Reading a minibinder interface through its side chains

The target, a cyclodeaminase/cyclohydrolase domain-containing protein: MVGQMTYGKRQFETLDGVMRRLIPPFHQAMDDLLQMVDADASAFNSYMAALKMPKNTAEEKQRRDAAMQDGLRQALAVPEALAGRISALWPHLKEMVVHGNISCKSDAQVAAKALEAAAFGAYYNILTNLRDVSDEAFRTATHRRASALLQEAKDGAAAVLHAAEGRS

The starting design, a 72-residue minibinder: MRERLRRLARRFARRLARAIRKVEREAEGGPEAISREDLFDLAYTGYTFAVRILLAVQAEAEEERERRRRGS

In silico complex, binder last:
Amino acid sequence: MVGQMTYGKRQFETLDGVMRRLIPPFHQAMDDLLQMVDADASAFNSYMAALKMPKNTAEEKQRRDAAMQDGLRQALAVPEALAGRISALWPHLKEMVVHGNISCKSDAQVAAKALEAAAFGAYYNILTNLRDVSDEAFRTATHRRASALLQEAKDGAAAVLHAAEGRS
Amino acid sequence: MRERLRRLARRFARRLARAIRKVEREAEGGPEAISREDLFDLAYTGYTFAVRILLAVQAEAEEERERRRRGS
């Protein structure tokens, strides 16, 4: 190779080329946000509807309990999906800090702490809903996944902050 | 523009700080006192803040690239 940089070529990307490659993941993250708000509202409505179901006979109570459990599982899926989206952003954020414009260093640091705070909120939102889930195996598996996602956020934020500090 | 990014960051930082403080105040009553809705709001606000800051940084970089291209 003659050591020349060519616009748009990925094997020899400029700083601007790196930032452009990150645009699609961040736009997708925003597009999904409205879906998550709608899903949270839908899960709440499903649970509230279940609470209003008849409970006079054994069969009615059993059907109501099942619907309540379905509503709780729907509600849990939303913060877990949000935590998963956060987890998917750490490699992109680290790439931005390591290879991006040095002037965006503080912006990346702030974003990392904001994502960590979001992961904290998602984790405890999951735990709050999980208390009422009767299926013990589901509770254990969900808590394990949620804990892993929170730990990934703690590690990701620390790695981004460390990488940013090294570039001073 | 760099000033636009700073104003955006301050606005979202204040919103995130409020969300955190609300959860912290609730936590003084123990874990059971923390509102489900306020925990989701914290998650939503932090995620939105981070992604909008990153997108704004990218938009500013694109504007700078366009200025240099026109000036050459």
């Amino acid at each position: 190779m003659v050591g020349q940089m060519t616009y748009g070529k990925r094997q020899f990307e400029t700083l601007d080329g790196v930032m452009r490659r990150l645009i699609p993941p961040f736009h997708q993250a925003m597009d999904d946000l409205l879906q998550m708000v709608d899903a949270d509202a839908s899960a709440f409505n499903s649970y509230m509807a279940a609470l209003k179901m008849p409970k006079n006979t054994a069969e009615e109570k059993q059907r109501r309990d099942a619907a309540m459990q379905d509503g709780l599982r729907q509600a849990l899926a939303v913060p877990e999906a949000l935590a998963g989206r956060i987890s998917a952003l750490w490699p992109h954020l680290k790439e931005m800090v390591v290879h991006g414009n040095i002037s965006c260093k503080s912006d990346a640091q702030v974003a990392a702490k904001a994502l960590e705070a979001a992961a904290f909120g998602a984790y405890y939102n999951i735990l709050t809903n999980l208390r009422d889930v009767s299926d013990e195996a589901f509770r254990t598996a969900t808590h394990r996944r949620a804990s892993a996602l929170l730990q990934e956020a703690k590690d990701g934020a620390a790695a981004v902050l460390h990488a940013a500090e090294g570039r001073s | 523009m760099r000033e636009r990014l700073r104003r955006l960051a301050r606005r979202f930082a204040r919103r995130l700080a409020r969300a955190i403080r609300k959860v912290e105040r609730e936590a003084e009553g123990g874990p059971e006192a923390i509102s489900r809705e306020d925990l989701f709001d914290l998650a939503y606000t932090g995620y939105t803040f981070a992604v909008r800051i990153l997108l704004a940084v990218q938009a500013e970089a694109e504007e700078e690239r366009e200025r240099r291209r026109r000036g050459s």

The site is a largely helical surface of the target, with hydrophobic residues such as Phe26, Leu33 and Leu82, small ones such as Ala118 and Gly121, and polar ones such as Asp107 and Asn125. The binder has two helices, and the second supplies most of the starting contacts. All structures and binding outcomes here are computed, not measured. Each mutant is made from, and compared with, the best design so far.

Does p.Phe12Trp + p.Phe49Leu leave the binder's affinity intact? Binder Phe12, in the first helix, has no steady target contact, while Phe49, in the second, rests on target Val110 and Ala114.

Result: Predicted affinity actually increases greatly, and both substitutions are kept. Trp12 also lacks a steady contact. Leu49 keeps Ala114, and binder Ile53 now reaches target Val110 and Ala111. The smaller leucine may let the helix settle closer, but neither substitution can be credited alone.

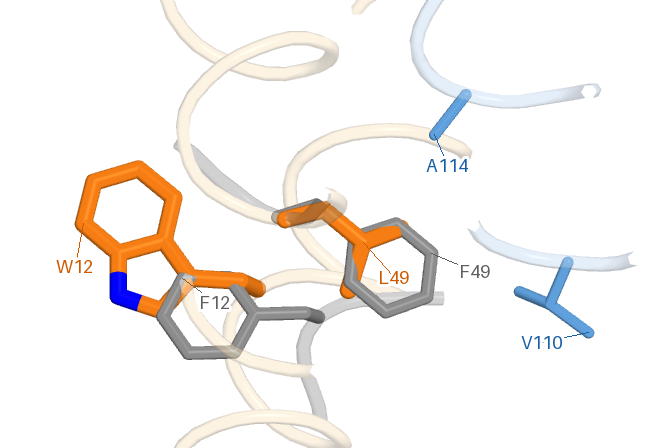
Binder p.Phe12Trp + p.Phe49Leu with target Val110 and Ala114, showing old side chains in gray, new ones in orange and target residues in blue. Here and below, any dashes link polar atoms that lie close in one sampled model; the discussion ignores those that don't recur across predictions.

Does p.Arg6Gly + p.Tyr44Trp compromise recognition of the target? Binder Arg6, in the first helix, forms a salt bridge with target Asp107, and Tyr44, in the second, lies against Leu33 and Val37.

Result: Yes, predicted recognition is compromised, and the pair is dropped. Trp44 keeps the same partners, but Gly6 has none. The lost bridge and glycine's tendency to loosen helices are plausible causes, though the bulkier tryptophan could contribute.

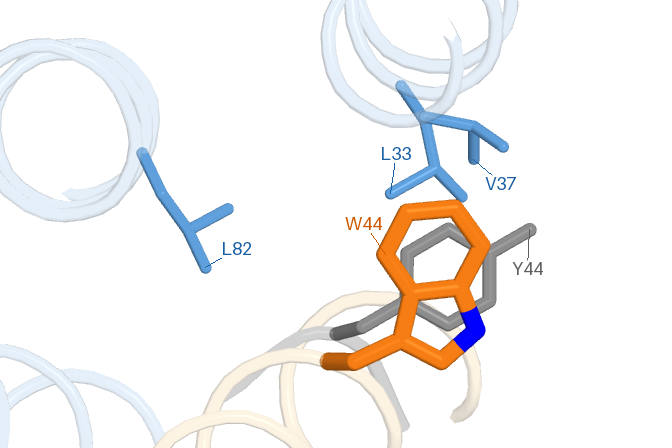
Binder p.Tyr44Trp with target Leu33, Val37 and Leu82.

Suppose p.Arg2Ala is introduced. What happens to binding? At this stage, Arg2 at the start of the binder's first helix has no lasting contact with the target.

Result: Binding is predicted to improve, and Ala2 is carried forward. It makes no steady contact either, so the contacts do not explain the gain.

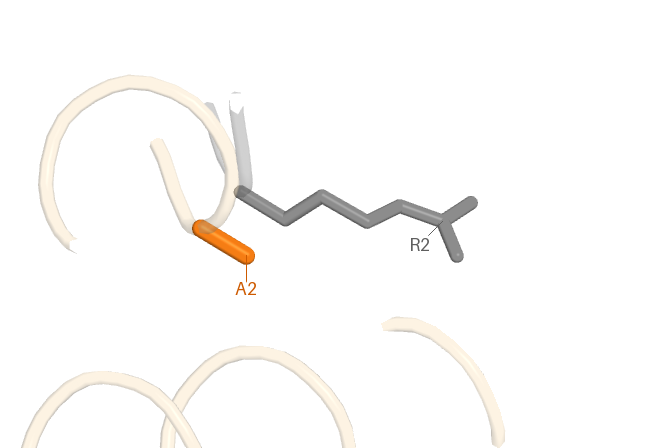
Binder p.Arg2Ala, with no target residue near enough to draw.

Does p.Ala50Ile leave affinity intact? Binder Ala50, midway along the second helix, sits against target Ala111 and Leu115.

Result: No, predicted affinity drops sharply, and alanine stays. Ile50 touches target Phe26, Leu93, Met96 and Ala111, but the binder shifts and its Arg6 loses the bridge to Asp107. The branched side chain probably needs more room than this close approach allows.

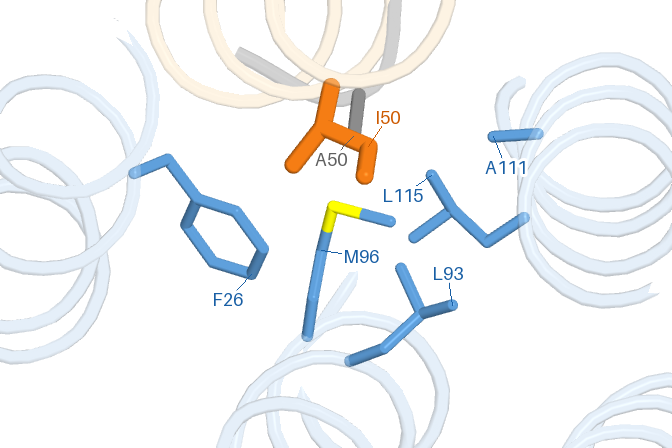
Binder p.Ala50Ile with target Phe26, Leu93, Met96, Ala111 and Leu115, the old binder laid onto the new pose.

Does p.Ile53Met + p.Leu55Phe compromise recognition? In the binder's second helix, Ile53 meets target Asp107, Val110 and Ala111, and Leu55 meets Phe26.

Result: Yes, modelled recognition suffers, and neither is kept. Met53 loses Ala111, while Phe55 adds target His27 and Met30. The binder moves, and its Arg36 loses a salt bridge to target Asp40. Either new shape might disturb how the helix sits.

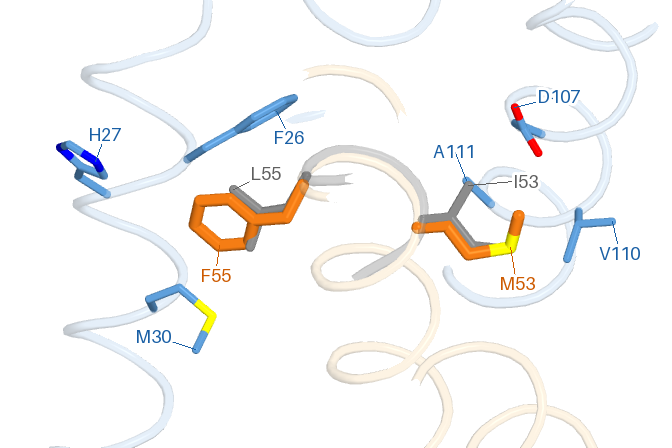
Binder p.Ile53Met + p.Leu55Phe with target Phe26, His27, Met30, Asp107, Val110 and Ala111.

Suppose the binder carries p.Gln58Ala. What happens to binding? Gln58, late in the second helix, only grazes target Phe26.

Result: Little change is predicted, and Gln58 stays. Ala58 touches target Met19 and Ile23, and binder Val51 gains Phe26. The glutamine's polar group appears dispensable beside this hydrophobic patch.

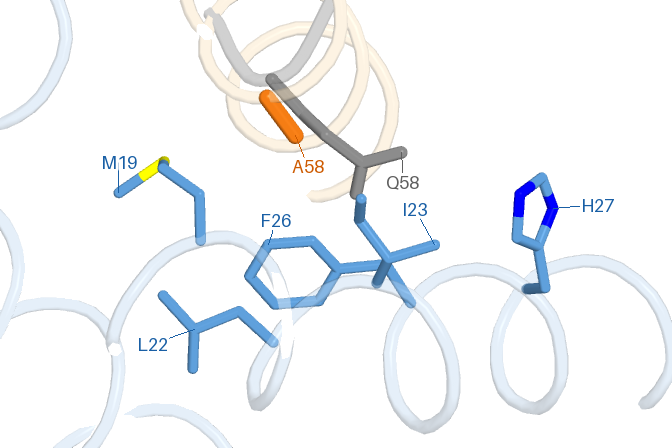
Binder p.Gln58Ala with target Met19, Ile23 and Phe26.

Does p.Arg36Ser leave affinity intact? Binder Arg36, early in the second helix, forms a salt bridge with target Asp40, touches Thr128 and Asn129, and makes a backbone hydrogen bond to Asn125.

Result: Yes, predicted affinity is intact, though without a gain the substitution is not kept. Ser36 retains the backbone bond and adds hydrogen bonds to Asn125 and Asn129, which may offset the lost bridge.

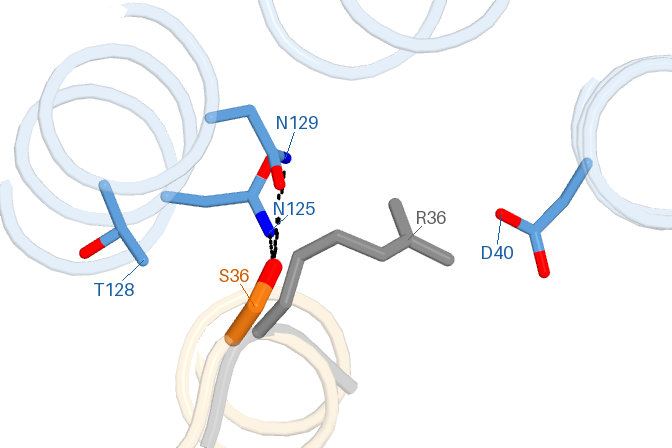
Binder p.Arg36Ser with target Asp40, Asn125, Thr128 and Asn129.

Does p.Leu42Met compromise recognition? Leu42, in the binder's second helix, covers target Gly121.

Result: No, computed recognition is essentially unaffected, and Leu42 remains. Met42 lies against target Ala117 and Phe120 instead, apparently trading one nonpolar contact for comparable packing nearby.

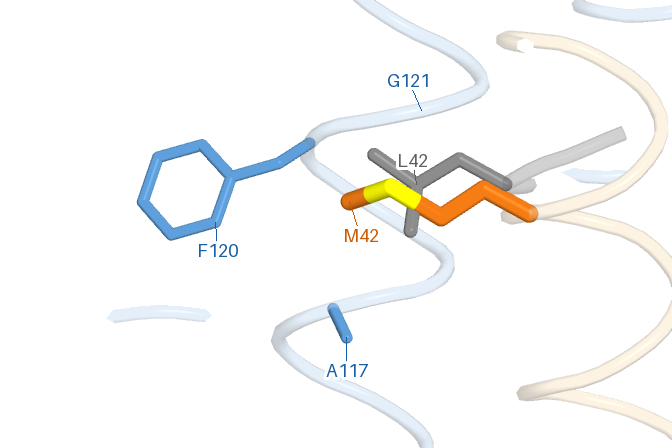
Binder p.Leu42Met with target Ala117, Phe120 and Gly121.

What happens to binding if p.Phe40Leu is introduced? Binder Phe40, also in the second helix, leans on target Asp40 and Val78.

Result: Predicted binding hardly changes, and Phe40 stays. Leu40 keeps both partners and adds target Pro79, suggesting that hydrophobic bulk serves here without an aromatic ring.

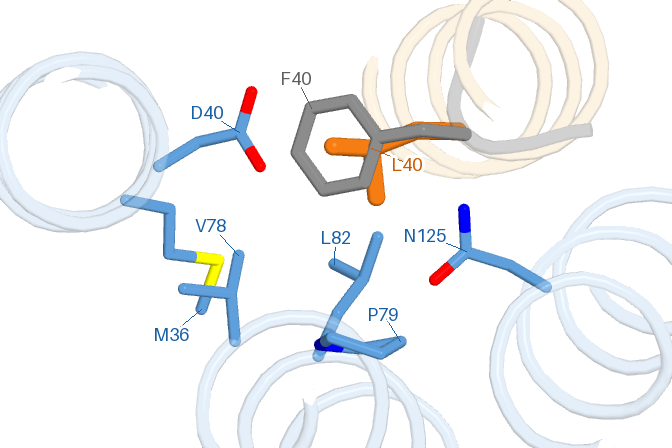
Binder p.Phe40Leu with target Asp40, Val78 and Pro79.

Does p.Tyr44Gln + p.Arg68Asn leave affinity intact? Binder Tyr44 contacts target Leu33 and Val37, while Arg68, near the end of the second helix, has no regular partner.

Result: Yes, predicted affinity holds about level, and the pair is not adopted. Gln44 keeps only Leu33, and Asn68 reaches target Phe12. The tyrosine ring may matter little, or the new contact may mask its loss.

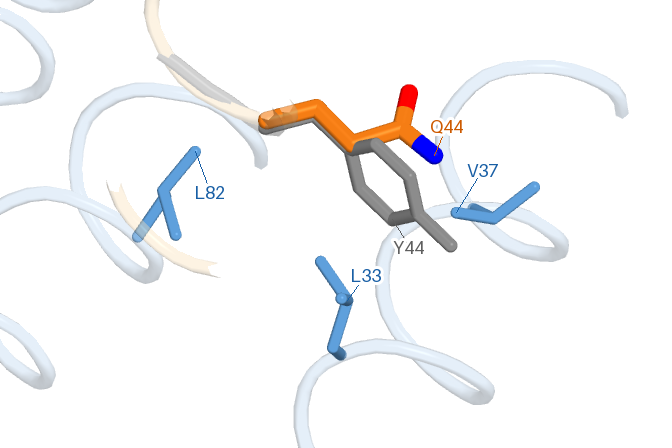
Binder p.Tyr44Gln with target Leu33, Val37 and Leu82.

Does p.Ala43Val compromise recognition? Ala43, in the binder's second helix, faces target Ala118, Gly121 and Ala122.

Result: Yes, predicted recognition is severely compromised, and alanine is retained. Val43 adds target Leu82, but the binder is displaced, its Tyr47 losing Leu89 and its Leu55 losing Phe26. Small residues let helices approach closely, and valine's extra methyl groups probably act as a wedge.

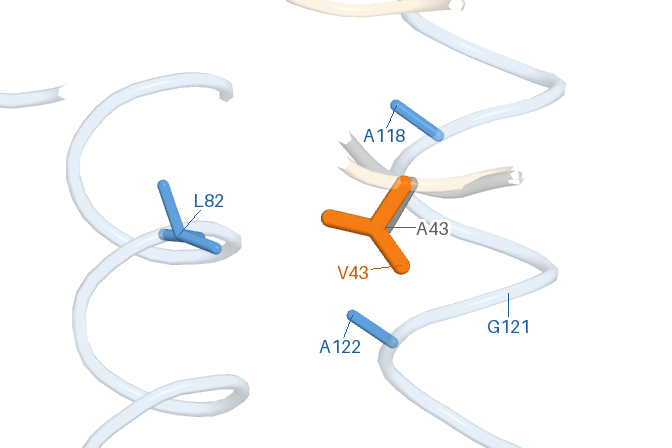
Binder p.Ala43Val with target Leu82, Ala118, Gly121 and Ala122.

Suppose p.Leu54Gln is introduced into the second helix. How does binding respond? Binder Leu54 touches target Phe26 and Met96.

Result: Little change is expected, and Leu54 stays. Gln54 keeps Phe26 but loses Met96, while binder Val51 picks up Phe26. That neighboring contact may help the interface tolerate a polar side chain here.

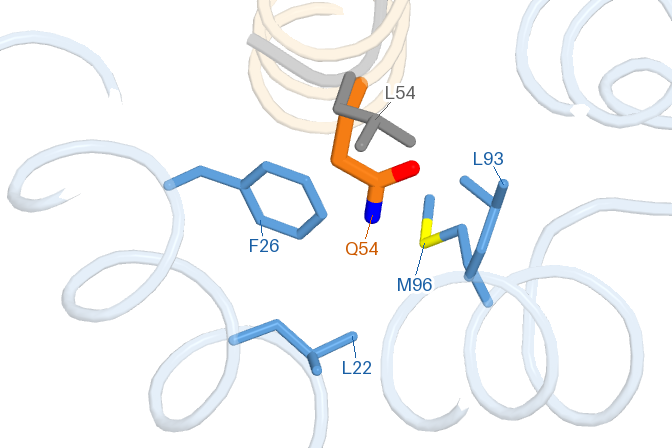
Binder p.Leu54Gln with target Leu22, Phe26, Leu93 and Met96.

Does p.Arg52Leu leave affinity intact? Binder Arg52, in the second helix, lies against target Met30.

Result: Predicted affinity in fact increases, and Leu52 joins the best design so far. The binder repositions, with Leu52 on target Leu15 and binder Leu54 reaching His92. Replacing a charge with a nonpolar side chain likely suits this hydrophobic flank of the site.

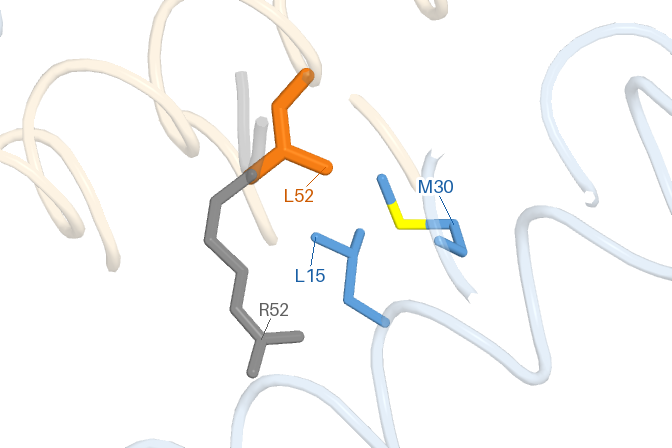
Binder p.Arg52Leu with target Leu15 and Met30.

Does p.Leu55Ala + p.Gln58Phe compromise recognition? Binder Leu55 now rests on target Met19, Ile23 and Phe26, while Gln58 just brushes Ile23 and Phe26.

Result: No, modelled recognition is about the same, and the pair is set aside. Ala55 scarcely reaches the old partners, Phe58 meets target Leu22 and Ile23, and binder Leu52 loses Leu15. Bulk added on one helical turn may compensate for bulk removed from the previous one.

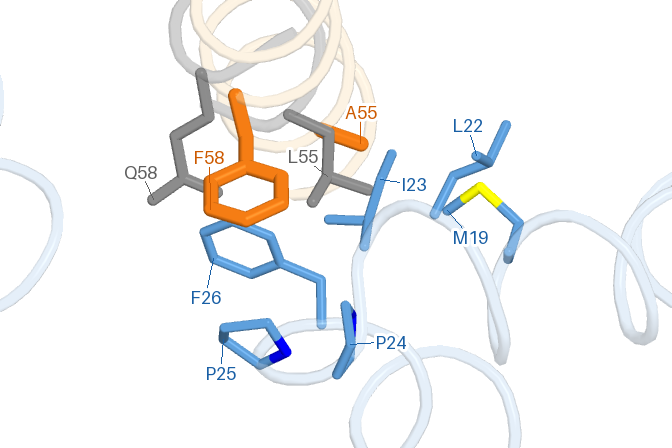
Binder p.Leu55Ala + p.Gln58Phe with target Met19, Leu22, Ile23 and Phe26.

Suppose the binder takes p.Tyr47Leu. What happens to binding? Tyr47, in the second helix, nestles among target Leu33, Leu82, Arg85, Ile86 and Leu89.

Result: Computed binding changes little, and Tyr47 remains. Leu47 touches the same residues, so this mostly hydrophobic pocket seems to require neither the ring nor its hydroxyl.

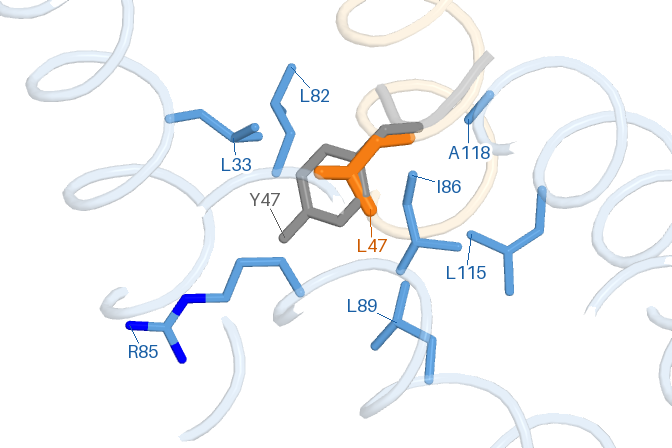
Binder p.Tyr47Leu with target Leu33, Leu82, Arg85, Ile86 and Leu89.

Does p.Arg15Lys leave affinity intact? Arg15, in the binder's first helix, touches target Gln11.

Result: Yes, predicted affinity is intact but no better, so Arg15 stays. Lys15 forms a salt bridge with target Glu13, and binder Trp12 gains target Leu15. Both side chains are long and positive, and may simply exchange partners of similar value.

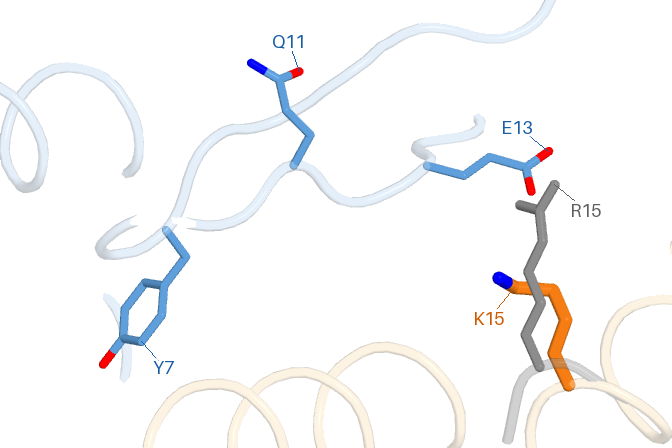
Binder p.Arg15Lys with target Tyr7, Gln11 and Glu13.

Does p.Arg6Tyr + p.Glu32Asp compromise recognition? Binder Arg6 bridges to target Asp107, and Glu32, in the loop between the helices, makes marginal contact with target Arg131.

Result: No, predicted recognition is much the same, and neither is carried forward. Tyr6 rests against Asp107 and hydrogen bonds to it, while Asp32 forms a salt bridge with Arg131. These interactions may together replace the original bridge.

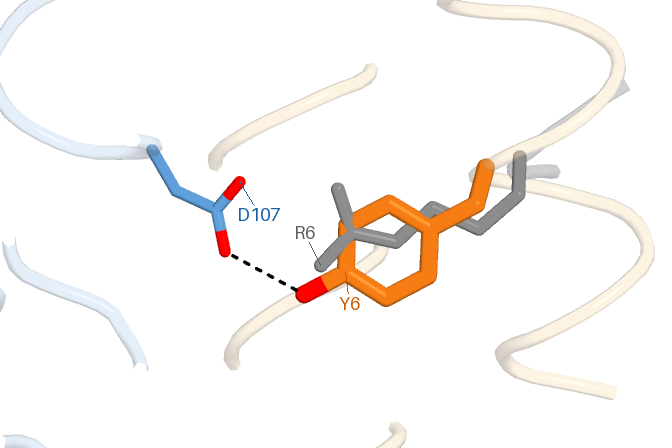
Binder p.Arg6Tyr with target Asp107.

Suppose p.Glu37Arg + p.Ala43Val is introduced into the second helix. What happens to binding? Binder Glu37 has no steady partner, and Ala43 sits on target Ala118, Gly121 and Ala122.

Result: Binding is predicted to weaken, and both are dropped. Arg37 reaches target Gln4 and Val43 adds Leu82, but binder Arg36 loses its backbone bond to Asn125, and Leu42 leaves Gly121. Crowding by valine is the likelier cause, given its earlier effect alone, while the role of Arg37 is unresolved.

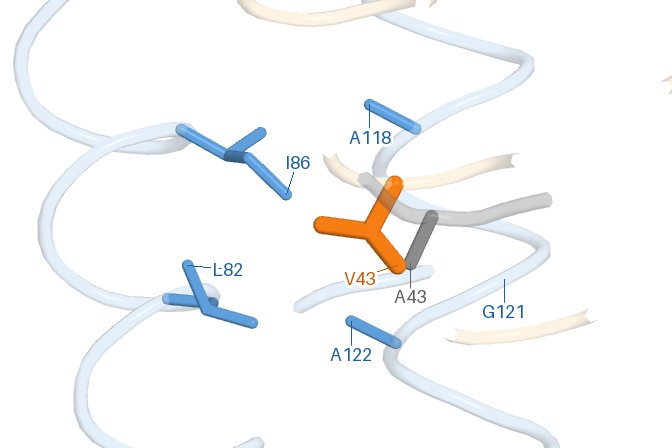
Binder p.Ala43Val with target Leu82, Ile86, Ala118, Gly121 and Ala122.

The best design overall carries p.Arg2Ala + p.Phe12Trp + p.Phe49Leu + p.Arg52Leu. It ranks far above the start, and its interface is predicted with confidence.

Its sequence: MAERLRRLARRWARRLARAIRKVEREAEGGPEAISREDLFDLAYTGYTLAVLILLAVQAEAEEERERRRRGS

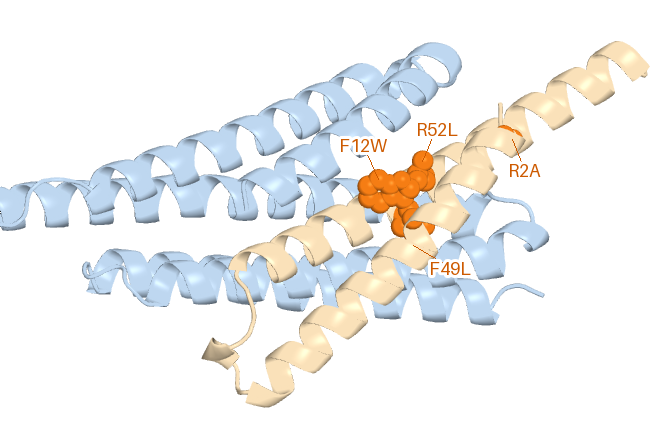
The final complex, with the target in pale blue, the binder in pale orange and side chains that differ from the start as orange spheres.

Against this target, the predictions favor a closely seated second helix with alanine at binder positions 43 and 50, facing the target helix that runs through Leu115 and Gly121. Around them, hydrophobic binder residues at 40, 42, 47, 49 and 53 carry much of the interface. Leucine serves as well as an aromatic residue at 40 or 47 and is favored over arginine at 52. Trp12 and Leu49 are favored as a pair, and Ala2 helps for reasons the contacts do not reveal.

The polar contacts look more flexible. Arginine or serine at binder position 36 can engage target Asn125 and Asn129, and position 6 appears to suit a side chain that can bond to target Asp107. What the predictions disfavor most is larger, branched side chains at 43 and 50, followed by the pairs Gly6 with Trp44 and Met53 with Phe55. Extra local contacts seem to be a poor trade when they unseat the rest of the helix.